Researcher: The target is pyridoxal phosphate homeostasis protein from the Terrabacteria group, possibly just one domain, and the binder is a 67-residue minibinder.

Target: MSIADQVKRIKQELQGQIIVAATKYVEADRIRELVSAGINDVGENRVQDLIRKQDQLSDLSLRWHFIGSLQSNKVKLIVNRIDFLHSLDRVSLAQAIQQYRENKPLDCFIEVHIAQESTKSGLPCEETSDFIRNLAEYDKIRVVGLMGMATLTNELDQIGGEFQCLLKLRDDIQARHWQHAPCQFLSMGMSNDYRIALEHGATHLRLGSVLFRNGG

Starting binder: MSRSDGDDLYYQFEAQAQGLYSLEDIKRMLRDLARRATPAQRRLYESYLRQDEAYLREEAREAAAAS

Folding the sequences together gives this model.
């Protein structure tokens, strides 16, 4: 089954959700196949890989997402190369974006820790609303949504519950009507759990292996 | 949705790799591969994880030099 067949199959499950292709382990020739199949959103985890692949694909009109952890000292290298950041989770990162972003605000998802697994990234749910409120002074940041990763488990109800918590938090923030934080979107769901994410209001899916592998 | 055992491991590997933010996460995944993967899968996935490890170690060095 070709990449085009995989994209068509997955899009039949969607009602306008955005596929962000997770391209961490693939190179420009495979990304060109995705673009030919109608995928225009590309997500990279590593700063130098994003720069290299963007330069290799400069003939294409793509939306570039940074979906990995971003160190503050690397913001200046990519903040004007990306359309979306999915991993905004701390003040020092927001300050670097404010300092180096040119022109219009950067569209950012706030990363929220929703899984049981220990992680260094993602705000606690209870701290997220205050963090977003305090971003009102950052005119180079627009909070377009929340991002989360569920626990890696076979317990589907647990995955659904974690996604539901993120949805509820997004709805609460959206209802505040902050000018800097329309907070309309939910970036959640990967190859292993995107169908559950769809049931719980995902708007952006971060899909890699389900696009690139011949699978059932 | 039906998938082979190899496809299930690949999907699980990629899902974990999206959340790889620490060297501790890499060590955990290397242990999982040693128990679960075929030799061919292990060679492929370990090469990806070594790339991730090198990236994280370089970031740590750059962060220390900037302090």
């Amino acid at each position: 089954m070709s990449i085009a067949d995989q994209v068509k199959r997955i899009k039949q499950e969607l009602q306008g959700q955005i596929i962000v292709a997770a391209t961490k382990y693939v190179e420009a020739d495979r990304i060109r196949e995705l673009v030919s199949a109608g995928i225009n959103d590309v997500g990279e985890n590593r700063v130098q890989d994003l720069i290299r692949k963007q330069d290799q694909l400069s003939d294409l009109s793509l939306r570039w997402h940074f979906i990995g952890s971003l160190q503050s000292n690397k913001v200046k290298l990519i903040v004007n190369r990306i359309d979306f950041l999915h991993s905004l989770d701390r003040v020092s990162l927001a300050q670097a974006i404010q300092q180096y972003r040119e022109n219009k605000p950067l569209d950012c998802f706030i990363e929220v820790h929703i899984a049981q697994e220990s992680t260094k990234s993602g705000l606690p749910c209870e701290e997220t609303s205050d963090f977003i409120r305090n971003l009102a002074e950052y005119d180079k940041i627009r909070v377009v949504g929340l991002m989360g990763m569920a626990t890696l488990t076979n317990e589907l109800d647990q995955i659904g519950g974690e996604f539901q918590c993120l949805l509820k938090l997004r709805d609460d923030i959206q209802a505040r009507h902050w000018q800097h934080a329309p907070c309309q979107f939910l970036s959640m769901g990967m190859s292993n759990d995107y169908r559950i994410a769809l049931e719980h209001g995902a708007t952006h899916l971060r899909l890699g292996s389900v696009l690139f592998r011949n699978g059932g | 949705m039906s998938r082979s055992d190899g496809d299930d491991l690949y999907y699980q590997f990629e899902a974990q790799a999206q959340g790889l933010y620490s060297l501790e996460d890499i060590k955990r995944m290397l242990r999982d591969l040693a128990r679960r993967a075929t030799p061919a899968q292990r060679r492929l996935y370990e090469s990806y994880l070594r790339q991730d490890e090198a990236y994280l170690r370089e970031e740590a060095r750059e962060a220390a030099a900037a302090s």

How does it sit?

Modeller: Every structure and binding effect here is inferred by computation, not observed. The binder's first helix lies against target K24, Y25, L152, M190, S191 and the stretch around S209. Its third helix runs past target Y25, R46, Q71 and K74, while binder Y21, in a loop, reaches target S69 and S121.

Researcher: The first round is F13→Y. In the first helix, F13 rests against target Y25.

Modeller: That is predicted to be severely damaging, and no reliable pose emerges. The only addition is a hydroxyl, which may lack room or a hydrogen-bond partner.

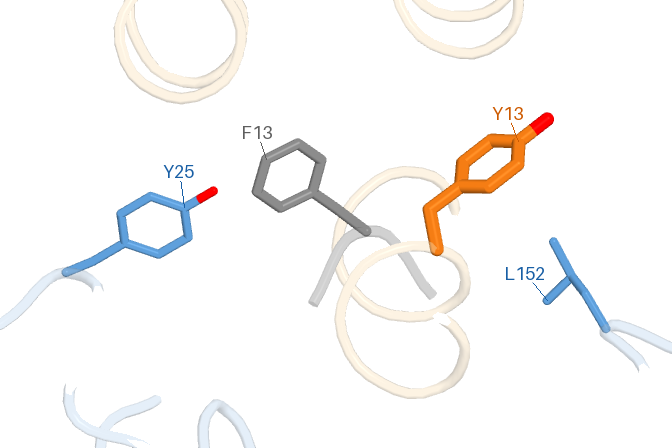
F13→Y near target Y25 and L152, with the old side chain gray, the new one orange and target residues blue. Dashes in these pictures mark polar contacts in a single prediction; the description keeps to bonds found in a majority of the models.

Researcher: What about Y11→H? The tyrosine touches target S191, S209 and V210.

Modeller: Predicted binding is essentially unchanged, so the baseline stays. Histidine keeps those neighbours, adds target N192 and hydrogen-bonds to S209. The polar contact may offset the smaller ring.

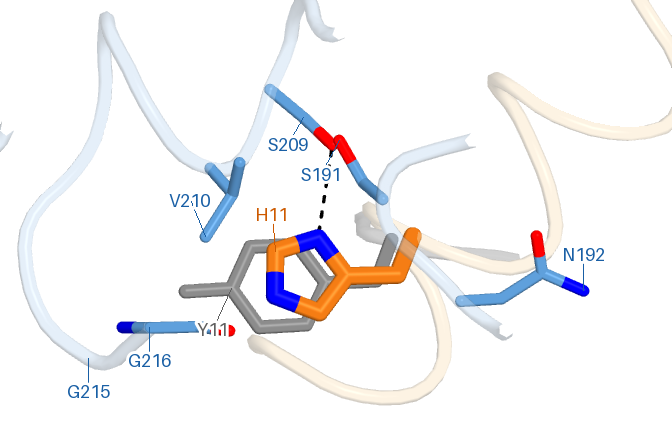
Y11→H near target S191, N192, S209 and V210.

Researcher: In the third helix, Y55 lies against target R46 and hydrogen-bonds to the backbone of target V47. What does Y55→S do?

Modeller: Predicted binding is sharply reduced, with no dependable pose. Serine has a hydroxyl but is probably too short to reach V47 or cover the arginine.

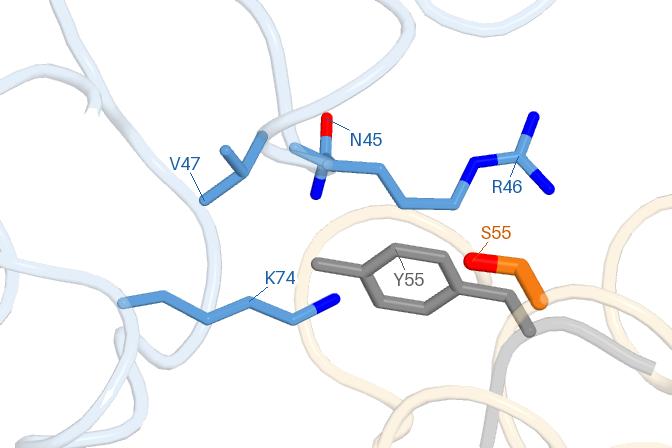
Y55→S near target N45, R46, V47 and K74.

Researcher: And Y48→R, where the ring meets target Y25?

Modeller: It is predicted to be damaging. Arginine still touches Y25, but the binder shifts and its Y21 loses target S69 and S121. The ring may help set the binder's position.

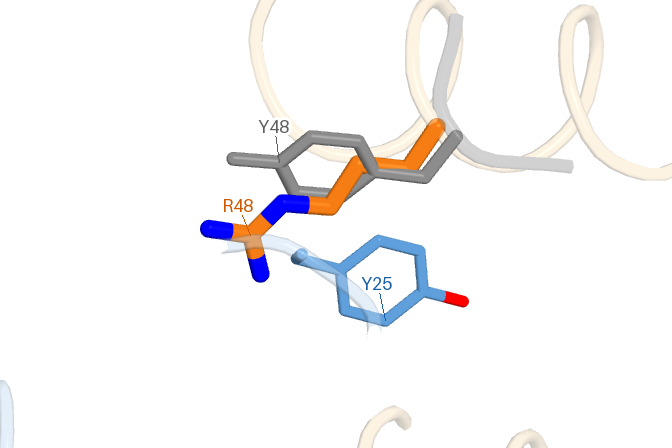
Y48→R beside target Y25.

Researcher: A63 only grazes target Q71 and N73. How does A63→L fare?

Modeller: Predicted binding is greatly reduced, and the placement becomes uncertain. Leucine may crowd this polar edge, though such faint contacts leave the size of the loss unexplained.

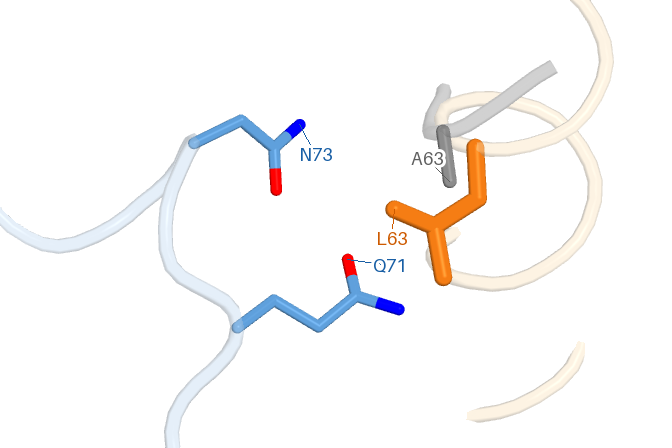
A63→L near target Q71 and N73, with the variant laid onto the earlier design's pose.

Researcher: Back at the tyrosine facing target Y25, what about Y48→L?

Modeller: The change is predicted to be damaging. Leucine keeps that contact and binder E59 gains target K74, but binder A17 loses Y25. A branched side chain may not replace a flat ring.

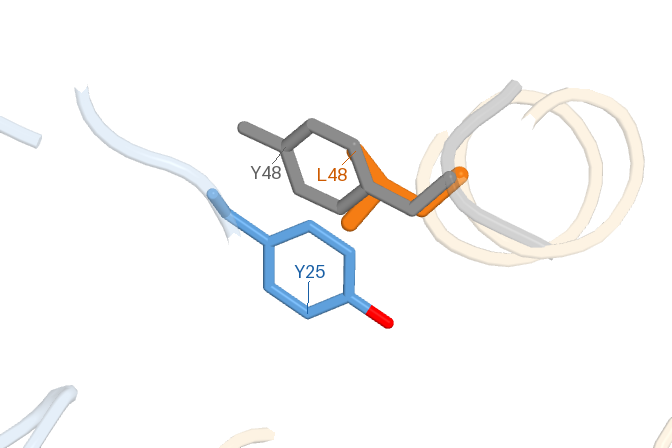
Y48→L beside target Y25.

Researcher: And Y48→M, against the same target ring?

Modeller: Predicted binding is reduced. Methionine touches Y25, binder Q18 gains target A22, and binder D25 hydrogen-bonds to target T119. Those gains don't explain a loss, but all three replacements lack an aromatic ring, suggesting that it matters.

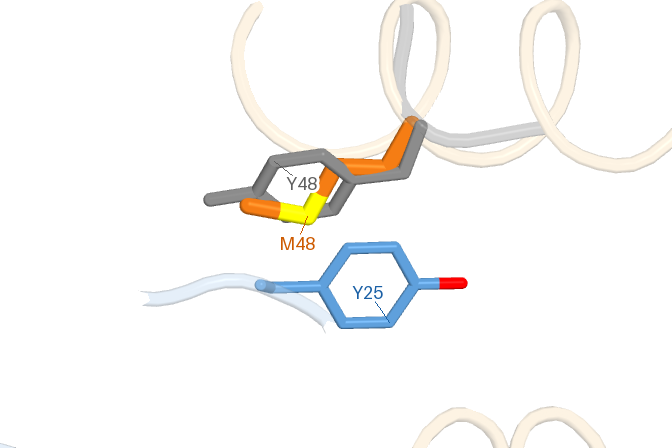
Y48→M beside target Y25.

Researcher: Next is Y55→F, at the residue contacting target R46 and the V47 backbone.

Modeller: This is predicted to be damaging, though less so than serine, and the pose is unreliable. Phenylalanine cannot make the hydrogen bond, so the position seems to need both ring and hydroxyl.

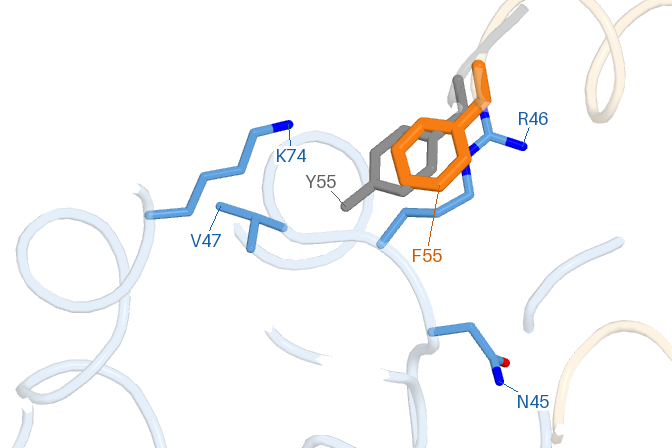
Y55→F near target N45, R46, V47 and K74.

Researcher: E62 forms a salt bridge with target K74. What happens with E62→F?

Modeller: The result is reduced predicted binding. The ring rests on target N73 and K74, and binder E59 gains K74, but the salt bridge is gone and binder Y11 loses target V210. Packing probably cannot repay the lost charge pairing.

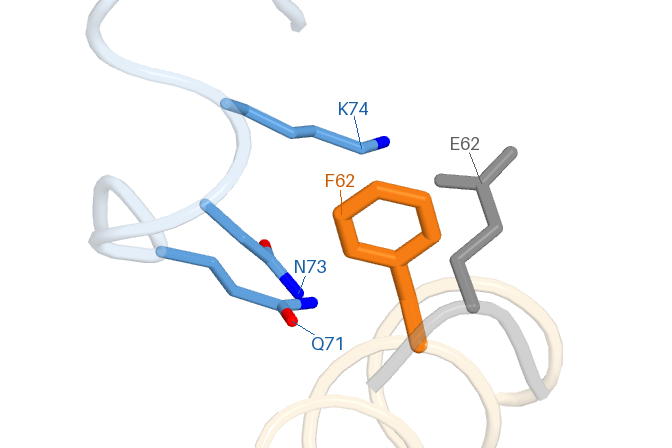
E62→F near target Q71, N73 and K74.

Researcher: In the first helix, A17 touches target Y25, and its backbone hydrogen-bonds to target K24. What of A17→V?

Modeller: Valine is predicted to be damaging. Both contacts survive, but binder Y55 loses its bond to target V47. The extra bulk may nudge the binder, and valine also suits helices less well.

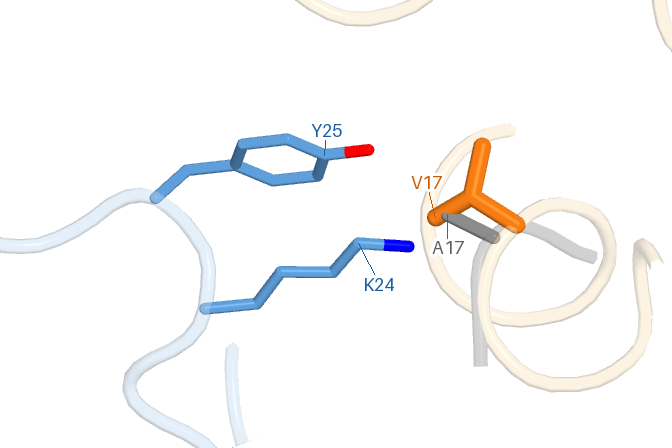
A17→V beside target K24 and Y25.

Researcher: E14 hydrogen-bonds to the backbone of target G208 and S209, and to the S209 side chain. What about E14→R?

Modeller: Predicted binding is drastically reduced, without a trustworthy pose. Backbone NH groups at a helix's start favor a negative acceptor, which probably explains why glutamate fits and arginine doesn't.

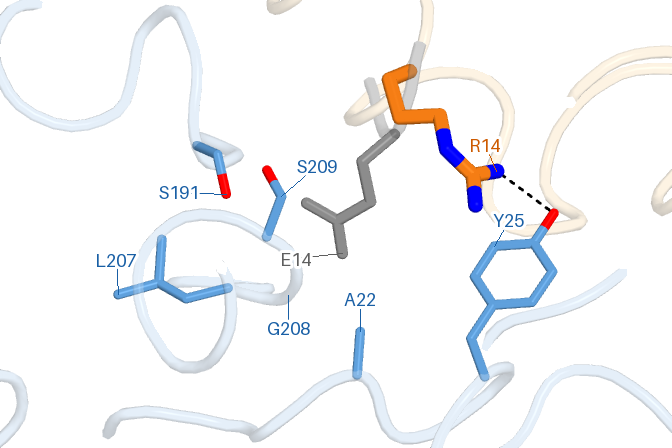
E14→R near target S191, L207, G208 and S209.

Researcher: Y10 leans on target S209 and R213. How does Y10→E do?

Modeller: It is predicted to be advantageous and becomes the baseline. Glutamate touches only S209 in this model, so direct contacts don't explain the gain. A negative charge near target R213 may help.

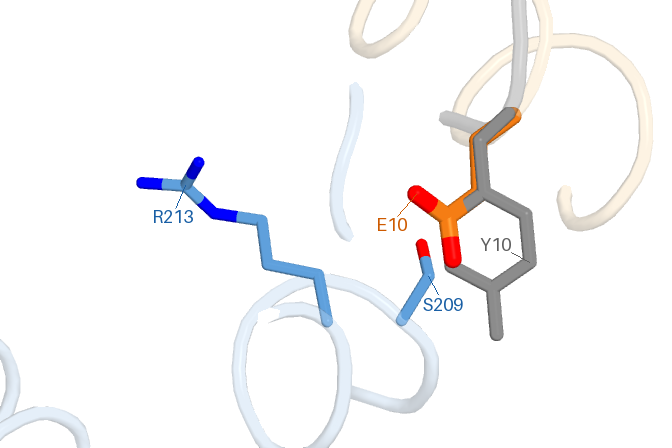
Y10→E near target S209 and R213.

Researcher: On this baseline, E14 hydrogen-bonds to target S191 as well as G208 and S209. What does E14→R do here?

Modeller: It is predicted to be highly damaging. Arginine merely touches S209, and the binder shifts. Binder Q18 gains target A22 and binder Y21 gains target K120 and M149, but binder E10 loses target S209 and binder Y11 loses target S191 and N192. The missing hydrogen bonds are the likely cause.

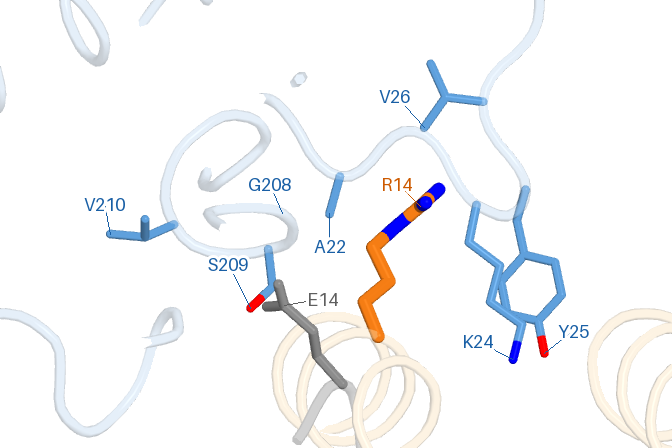
E14→R near target K24, Y25, G208, S209 and V210.

Researcher: Y11 now contacts target S191, N192, S209 and V210. What about Y11→D?

Modeller: Predicted binding is improved, and this change joins Y10→E in the baseline. Aspartate gives up V210 but keeps S191 and N192, hydrogen-bonds to S209 and forms a salt bridge with target R213. The backbone of binder E59 also bonds to target Q71. Histidine reached S209 without benefit on the earlier baseline, so charge is the likelier explanation.

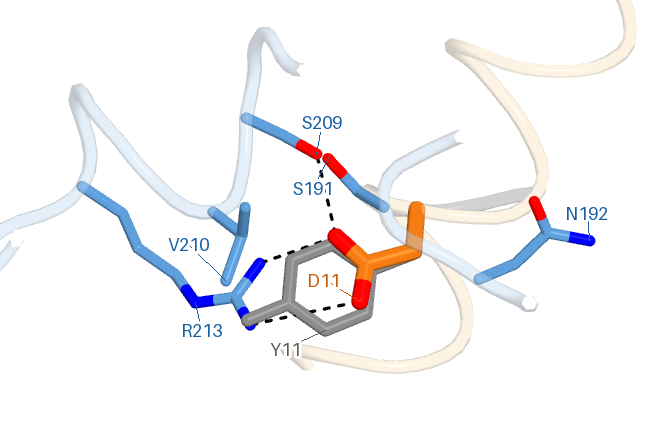
Y11→D near target S191, N192, S209, V210 and R213.

Researcher: Q18, in the first helix, hydrogen-bonds to target N45 and touches target M190. And Q18→M?

Modeller: It is predicted to be tolerated, without gain, so glutamine stays. Methionine nestles against target A22, N45, I67 and M190, but the N45 hydrogen bond goes, as does binder E59's bond to target Q71. Extra packing seems to balance the polar losses.

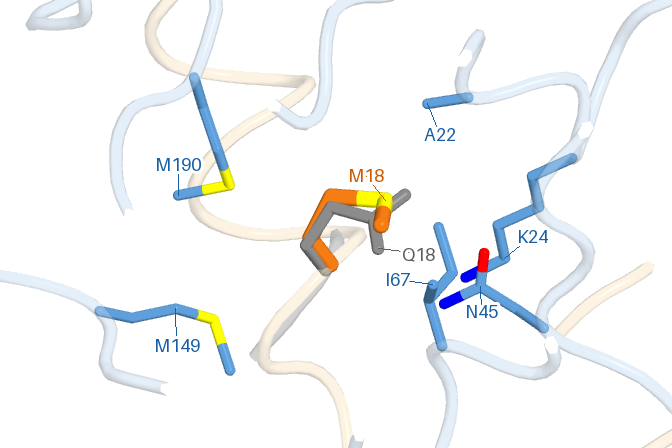
Q18→M near target A22, N45, I67 and M190.

Researcher: Which design is best overall?

Modeller: The one carrying Y10→E and Y11→D. Its predicted binding is greatly improved over the start, and its interface is modelled with confidence.

Final binder: MSRSDGDDLEDQFEAQAQGLYSLEDIKRMLRDLARRATPAQRRLYESYLRQDEAYLREEAREAAAAS

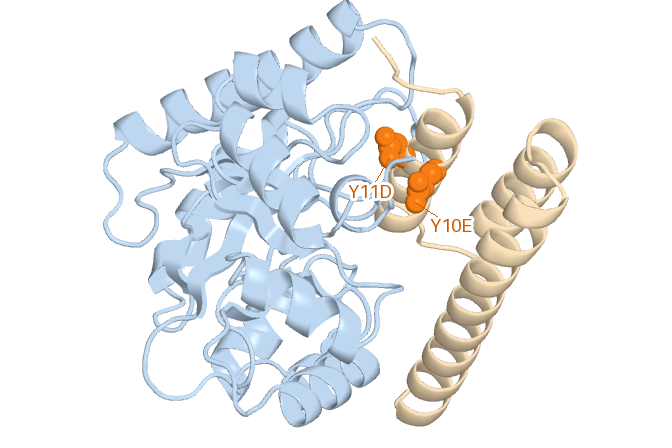
The final complex, with the target pale blue, the binder pale orange and the side chains that differ from the start as orange spheres.

Researcher: So what does this target want from a binder?

Modeller: The predictions favor acidic side chains facing the region around target S209 and R213. In the final model, binder D7, E10 and D11 all pair with R213, while binder E14 holds the target's G208 and S209 backbone. Binder E62 likewise suits target K74.

Around target Y25, they favor phenylalanine at binder position 13, a small alanine at 17 and tyrosine at 48. Binder position 55 needs tyrosine's ring against target R46 and its hydroxyl for the V47 backbone, while 18 accepts glutamine or methionine.

They argue against arginine at 14, an added hydroxyl at 13, extra bulk at 17 or 63, removing the ring at 48, stripping either ring or hydroxyl from 55, and trading the charge at 62 for hydrophobic packing.